# A nanobody against a DUF3298 domain-containing protein

A loop tyrosine is the landmark of this site, with the nanobody's CDR2 gathered around it. The target is a DUF3298 domain-containing protein from Flavobacteriales, possibly just one domain of it. All structures and binding outcomes here are predictions from modeled interfaces, not measurements.

Target sequence: MKKIILILSVISTLVLSCNKTGSMQETDAEKTTKTTAEPQPFTVDSLSVNDSTKINPKITVAFKSKILIFPTLKDKPLLDSIYSIENIRLDHYDSKSLLSALKKKQENYFKENKEVANDIPMDYEQTWSENSDMKVFSQENDLLTIKYTGDGFTGGAHGYYYEYYKVFDLKNKKTMQLADVLVAPESDIWKRALWDNFIKNDSGKGQAEMLLVKEISPNDNFYFDRNNLYFLYNQYEIAAYAAGPILIKIPISDVKVMLKPEFKERMGIK

Starting nanobody: QVQLQESGGGLVQAGGSLRLSCAASGSTSGIRGMGWYRQAPGKQREFVAISYGVVTEYAGSVKGRFTISRDNAKNTVYLQMNSLEPEDTAVYYCNVIKLTSEYWGQGTQVTVSA

A model of the two together, with the target as the first chain:
Amino acid sequence: MKKIILILSVISTLVLSCNKTGSMQETDAEKTTKTTAEPQPFTVDSLSVNDSTKINPKITVAFKSKILIFPTLKDKPLLDSIYSIENIRLDHYDSKSLLSALKKKQENYFKENKEVANDIPMDYEQTWSENSDMKVFSQENDLLTIKYTGDGFTGGAHGYYYEYYKVFDLKNKKTMQLADVLVAPESDIWKRALWDNFIKNDSGKGQAEMLLVKEISPNDNFYFDRNNLYFLYNQYEIAAYAAGPILIKIPISDVKVMLKPEFKERMGIK
Amino acid sequence: QVQLQESGGGLVQAGGSLRLSCAASGSTSGIRGMGWYRQAPGKQREFVAISYGVVTEYAGSVKGRFTISRDNAKNTVYLQMNSLEPEDTAVYYCNVIKLTSEYWGQGTQVTVSA
Repeated sequence: MKKIILILSVISTLVLSCNKTGSMQETDAEKTTKTTAEPQPFTVDSLSVNDSTKINPKITVAFKSKILIFPTLKDKPLLDSIYSIENIRLDHYDSKSLLSALKKKQENYFKENKEVANDIPMDYEQTWSENSDMKVFSQENDLLTIKYTGDGFTGGAHGYYYEYYKVFDLKNKKTMQLADVLVAPESDIWKRALWDNFIKNDSGKGQAEMLLVKEISPNDNFYFDRNNLYFLYNQYEIAAYAAGPILIKIPISDVKVMLKPEFKERMGIK
Repeated sequence: QVQLQESGGGLVQAGGSLRLSCAASGSTSGIRGMGWYRQAPGKQREFVAISYGVVTEYAGSVKGRFTISRDNAKNTVYLQMNSLEPEDTAVYYCNVIKLTSEYWGQGTQVTVSA
């Protein structure tokens, strides 16, 4: 059974230019010539696939995935970056092409696991699954943060889990990199900030005893707001699997002199 | 999208050594981790070792005896198994972790005789 869920979410504020006639709820304000154009409405839609199939008498495989659609984004390098975590690369990122790509991923998942399942003796029923989700995490100052999550289980001792963040600069049409935010990202100053804040944040969690590294460097799995930088380390990146994902929060007030001036200006950080 | 080819299994006497190899091919860009699991008859598949970036982790039962290593240029992971015991008898599976997906090899048999 295949389930295709097309969810249209339109967050739009339509500035209507009406010839004087909307006396009830519409203003007669017409769009006048401005020296600074208003941004076009940014809209986000989504697509889902959710299906499962029995690949032999003991094993059911399930594949669920939700991806976003950005109807007003046209910059291909930016869109390539947005979908790269999903292993989707297209000439055009319209709904039809994205759905086709997602269905192909699902079909490949079923095919590959059928091959694996034929070689594994099983004495009990189980479900193998892959789930993924793509969400708008935040949007401020023309910076779009997308959260990518997923998990799966394909007969191993334990499943897997991931959580990724990417920050997209819609104004300058680029994916934000560490060097756009941090002065000297490779510096020992950042390693010390990450280490100290990890230890501070770990009080009572027990993740520190499961570290497998002696220093922590900035990774490319980061996001921010006006108050904090956030670095997320997935399982195995810096610690044993049992520690789970590790989120390190660094107050901007602690590192302000080590932030790029352009970043501070963009975020209104004094 | 990723194809995995394991090799190096076989029969060995207790106390002996084997070296397993697993080469990844196909869509190999974005591989984050490579590792080994094993499954003995009648048991669940269990974790053995993983190499993930600069991190390595071992199951407690093999720590000190097994060593994982990688050749990133060849997209190949190795498992050096020393001081083998009969309890290490299992099918050994290569595992590859990409950013959002996980792949498994077909397995290679390791048999450790007393």

Numbering runs sequentially along each chain, without an antibody scheme. The landmark is target Y236, which meets binder I50, Y52 and V55. CDR3 lies against target I85 and the strand tyrosines Y160, Y162 and Y164, while the framework touches the target loop at G156 and A157. Each variant is built on the best design so far and compared with it.

## T100→H/S101→W

This CDR3 pair underperforms the starting design in silico. Binder T100 packs against target I85 and Y162 and hydrogen-bonds to the I85 backbone, while S101 only grazes target Y160. With both enlarged, the model finds no convincing binding arrangement. Crowding is plausible, but either substitution could be responsible.

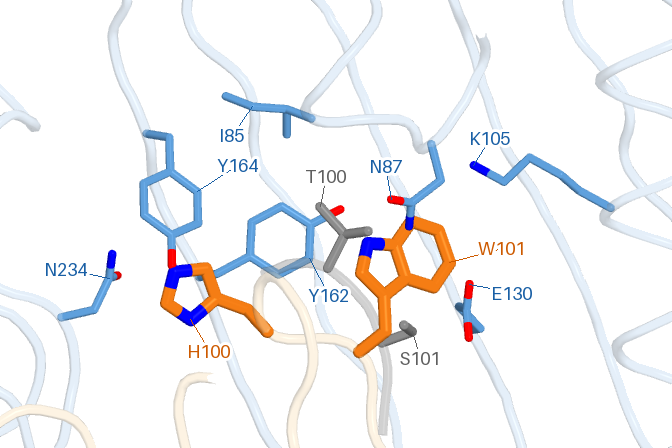
T100→H/S101→W laid onto the earlier pose near target I85 and Y162, with old side chains gray, new ones orange and target residues blue. In every panel, a dashed line is a polar contact in that particular model; the text follows the consensus of the predictions, so the two can differ.

## T100→I

Isoleucine at this CDR3 position performs about level with the start in silico. It keeps the packing on target I85 and Y162 and adds E86, but lacks the backbone hydrogen bond. Binder Y37 also loses target A157, and binder E57 its bond to the Y241 backbone. The extra packing may offset these losses. T100 stays.

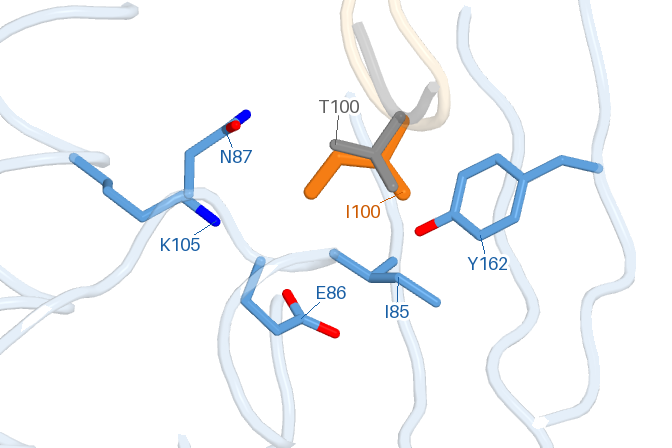
T100→I beside target I85, E86 and Y162.

## V55→M/T56→W

In silico, this CDR2 variant underperforms. Binder V55 nestles among target L212, Y236 and I238, and T56 just brushes L212. The larger pair yields no reliable pose, which suggests limited room without showing which side chain is at fault.

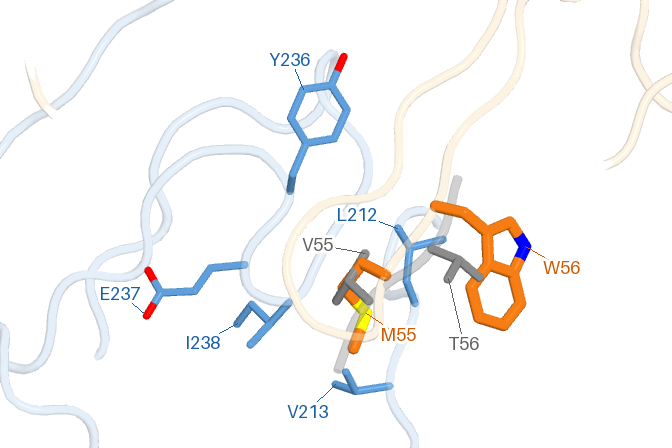
V55→M/T56→W near target L212, Y236 and I238.

## S101→Y

On its own, this CDR3 substitution underperforms in silico. Serine makes only glancing contact with target Y160, yet with tyrosine the binder cannot be placed with confidence. Together with the earlier tryptophan variant, this suggests that an aromatic ring does not fit here or disturbs the loop.

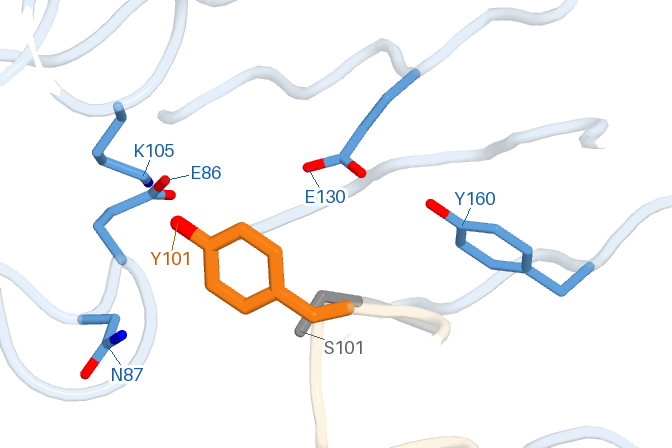
S101→Y with target N87, E130 and Y160.

## I97→Q

Glutamine at this CDR3 position outperforms the start in silico and is carried forward. Isoleucine has no persistent target contact, whereas glutamine lightly touches target Q235 and Y236. Binder L99 also gains packing on target Y162, and framework W104 a hydrogen bond to target T154. Since the direct contact is so faint, the benefit may come from how the neighboring residues settle.

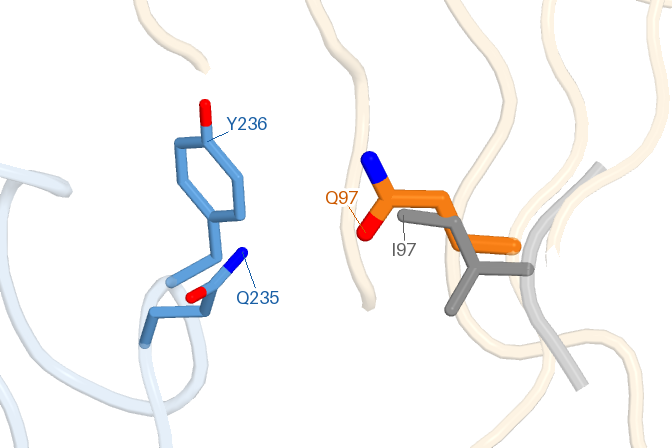
I97→Q next to target Q235 and Y236.

## E57→D/E102→R

The variant outperforms the best design so far by a wide margin in silico, and both substitutions are kept. In CDR2, binder E57 packs on target A240 and hydrogen-bonds to the Y241 backbone; the shorter aspartate rests on L212 instead. In CDR3, arginine retains the packing of E102 on target Y160 but drops its hydrogen bond to T154.

Arginine can lie favorably against an aromatic ring, which might help. Still, the contacts do not explain so large a gain, and neither substitution can be credited alone.

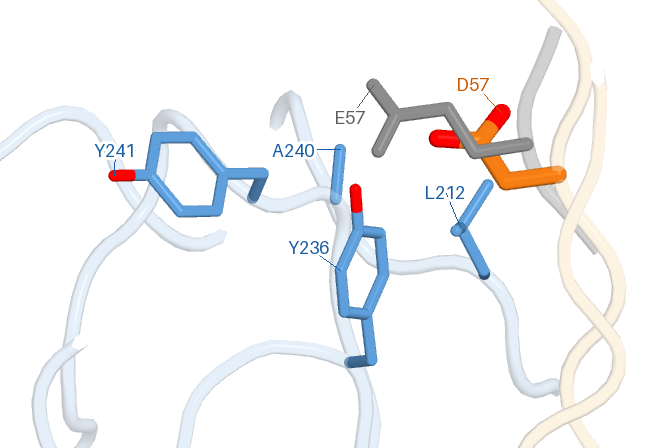
E57→D among target L212, A240 and Y241.

## G53→K/V55→A

Together these CDR2 substitutions outperform the best design so far in silico, and both are retained. Binder G53 has no lasting contact, but lysine packs along target E237 and forms a salt bridge with it. Alanine at 55 keeps target L212 while giving up Y236 and I238. Framework F47 now meets Y236, and binder T100 loses a hydrogen bond to target N87. The charge pair is an attractive explanation, though this variant does not isolate it.

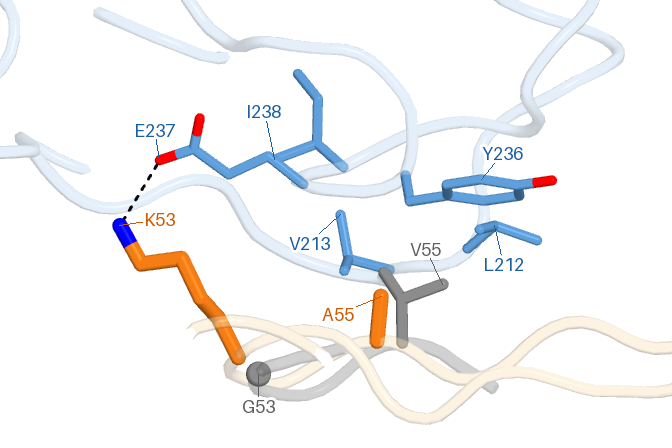
G53→K/V55→A beside target L212, Y236 and E237.

## Y52→T/D57→Y

This CDR2 pair underperforms heavily in silico. Binder Y52 lies against target Y236 and E237, and D57 by now touches both L212 and Y236. The variant removes a ring from one position and replaces a small acid with a ring at the other, leaving no credible pose. Lost packing, crowding or both could account for it.

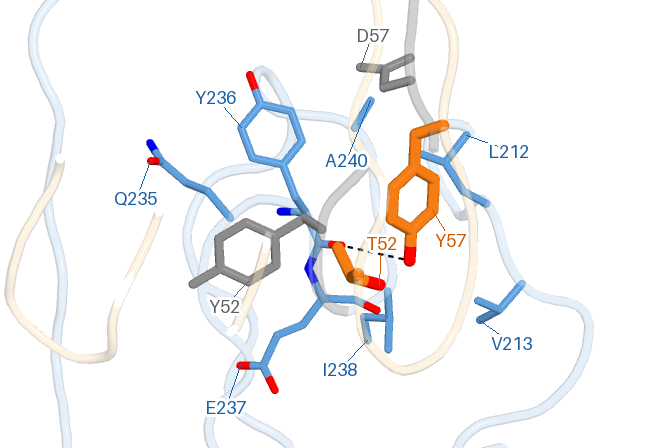
Y52→T/D57→Y around target L212, Y236 and E237.

## A55→P/T100→V

In silico, the variant underperforms by a large margin. Proline in CDR2 extends the alanine's contact with target L212 to V213 and E237. Valine in CDR3 packs on target I85 and Y162 as threonine does, and binder S101 gains a hydrogen bond to target N87.

However, binder K53 loses both its packing and its salt bridge with E237. Proline restricts the backbone and may pull the lysine out of position, although a cost from valine cannot be excluded.

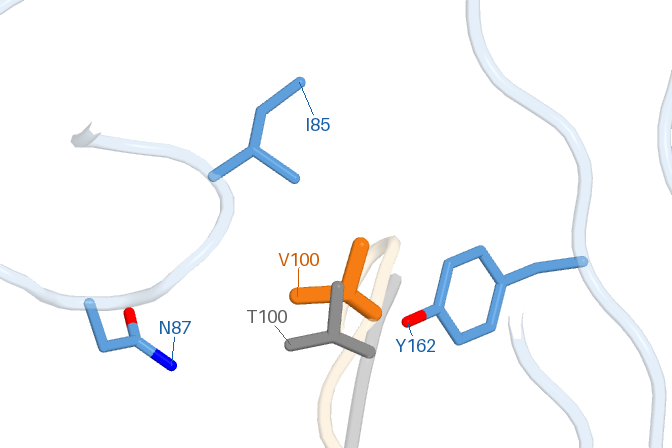
T100→V against target I85 and Y162.

## R32→Y/T100→V

Paired this way, the substitutions underperform in silico. In CDR1, binder R32 skims target Y164 and D220, and tyrosine skims only Y164. Valine again preserves the CDR3 packing on target I85 and Y162. These small contact changes do not account for the decline, which could come from the new ring or the missing threonine hydroxyl.

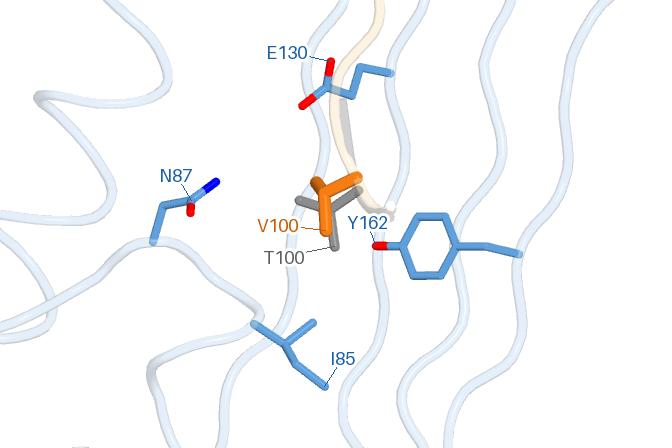
T100→V with target I85, N87 and Y162.

## D57→L

Leucine at this CDR2 position sharply underperforms in silico. The aspartate's neighbors, target L212 and Y236, might seem to invite a hydrophobic side chain, yet no dependable pose emerges. Both glutamate and aspartate support a pose, so the position may need charge or polarity, perhaps because it remains partly exposed to water.

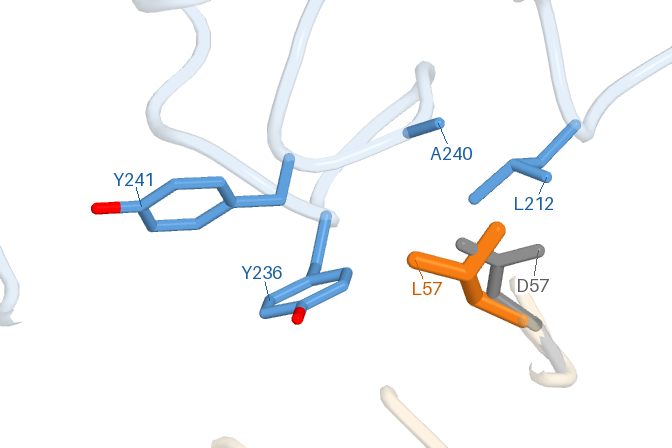
D57→L laid onto the earlier pose near target L212 and Y236.

## G30→N/R32→L

This CDR1 variant outperforms the best design so far in silico and replaces it. Neither glycine nor asparagine at binder position 30 holds a target contact. Leucine at 32 keeps the light touch on target Y164 but not on D220.

The clearer change is in CDR3, where binder L99 gains a backbone hydrogen bond to Y164 and releases target I85 and Y162. The benefit may therefore be indirect, and it cannot be assigned to either substitution.

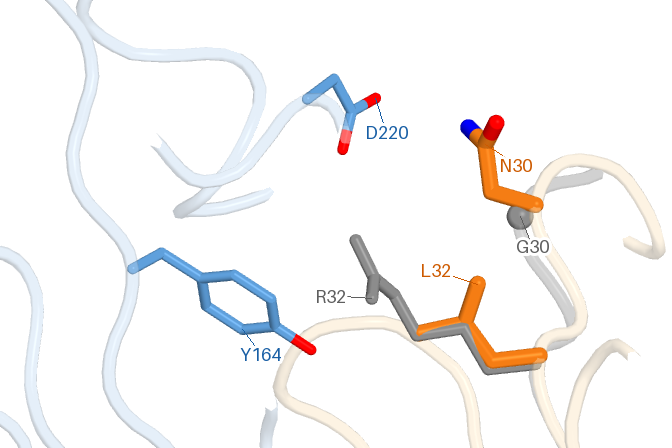
G30→N/R32→L near target Y164 and D220.

## D57→L with the new CDR1

Once more, leucine underperforms severely in silico. Binder D57 still sits against target L212 and Y236, and replacing it again leaves the binding arrangement unresolved. The same result in both backgrounds strengthens the case for a polar side chain here.

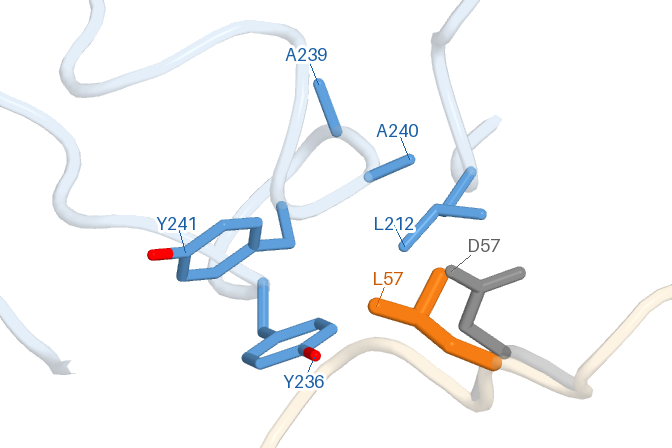
D57→L laid onto the earlier pose beside target L212, Y236 and A240.

## K53→G/R102→S

The pair underperforms markedly in silico. Glycine in CDR2 removes the packing and salt bridge with target E237, while serine in CDR3 still touches target Y160. Framework R45 trades a hydrogen bond to the target T154 backbone for packing on G156. The lost salt bridge echoes the proline variant, but the loss of arginine's long, charged side chain may also matter.

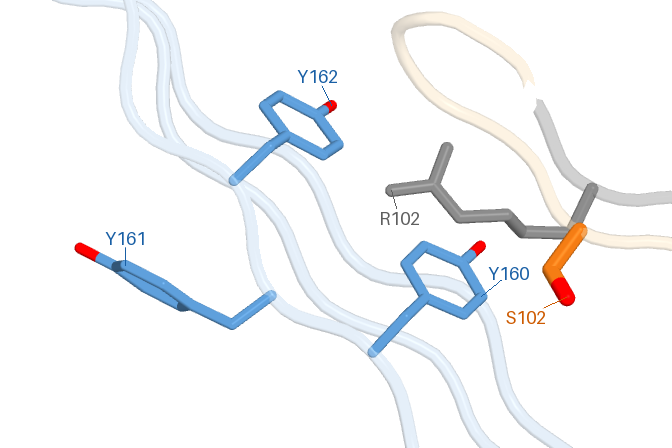
R102→S beside target Y160, Y161 and Y162.

## A55→F/T100→R

In silico, this variant greatly underperforms. Binder A55 in CDR2 rests on target L212, and T100 in CDR3 on target I85 and Y162. With much larger residues at both positions, no trustworthy pose appears. This fits the earlier signs of crowding, though again the two effects cannot be separated.

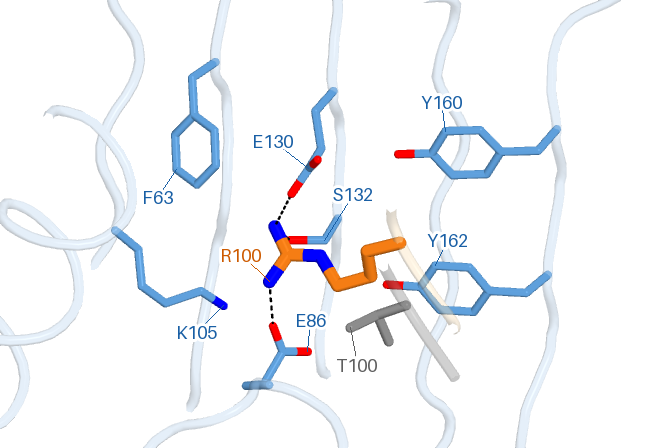
A55→F/T100→R, showing position 100 near target E130, Y160 and Y162.

## The final design

The best design overall carries G30→N/R32→L/G53→K/V55→A/E57→D/I97→Q/E102→R. It far outperforms the start in silico, and its interface is predicted with confidence.

Final nanobody: QVQLQESGGGLVQAGGSLRLSCAASGSTSNILGMGWYRQAPGKQREFVAISYKVATDYAGSVKGRFTISRDNAKNTVYLQMNSLEPEDTAVYYCNVQKLTSRYWGQGTQVTVSA

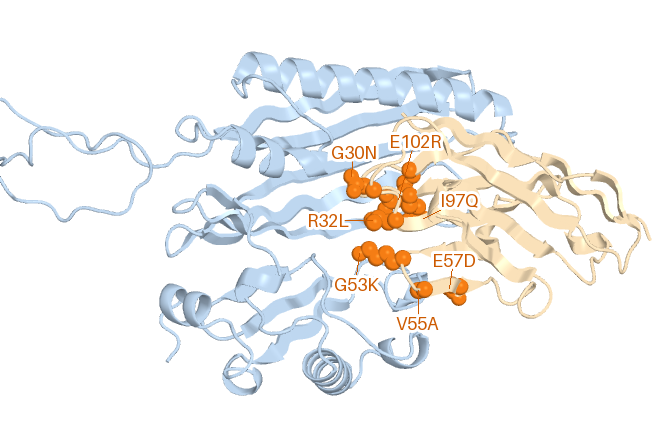
The final complex, with the target pale blue, the binder pale orange and side chains that differ from the start as orange spheres.

## What the target wants from a binder

Around target Y236, the predictions favor hydrophobic and aromatic packing from binder F47, I50 and Y52. They also favor lysine at 53 to pair with target E237, and a small residue at 55 and aspartate at 57 against target L212.

In CDR3, the favored arrangement has L99 on target Y164, a compact branched residue at 100 against I85 and Y162, and arginine at 102 on Y160. Glutamine at 97 helps despite little direct contact, as does the N30/L32 pair in CDR1.

The framework completes the modeled interface. Binder R45 hydrogen-bonds to the backbone of target T154, G155 and A157. Binder Q1, Q44 and Y93 bond to target E112, Y124 and the D119 backbone respectively, and W104 packs on target V116 and T154.

The predictions argue most directly against leucine at binder position 57 and tyrosine at 101. Evidence from paired substitutions also discourages bulky residues at 55 and 56, proline at 55, histidine or arginine at 100, and removing Y52 or K53.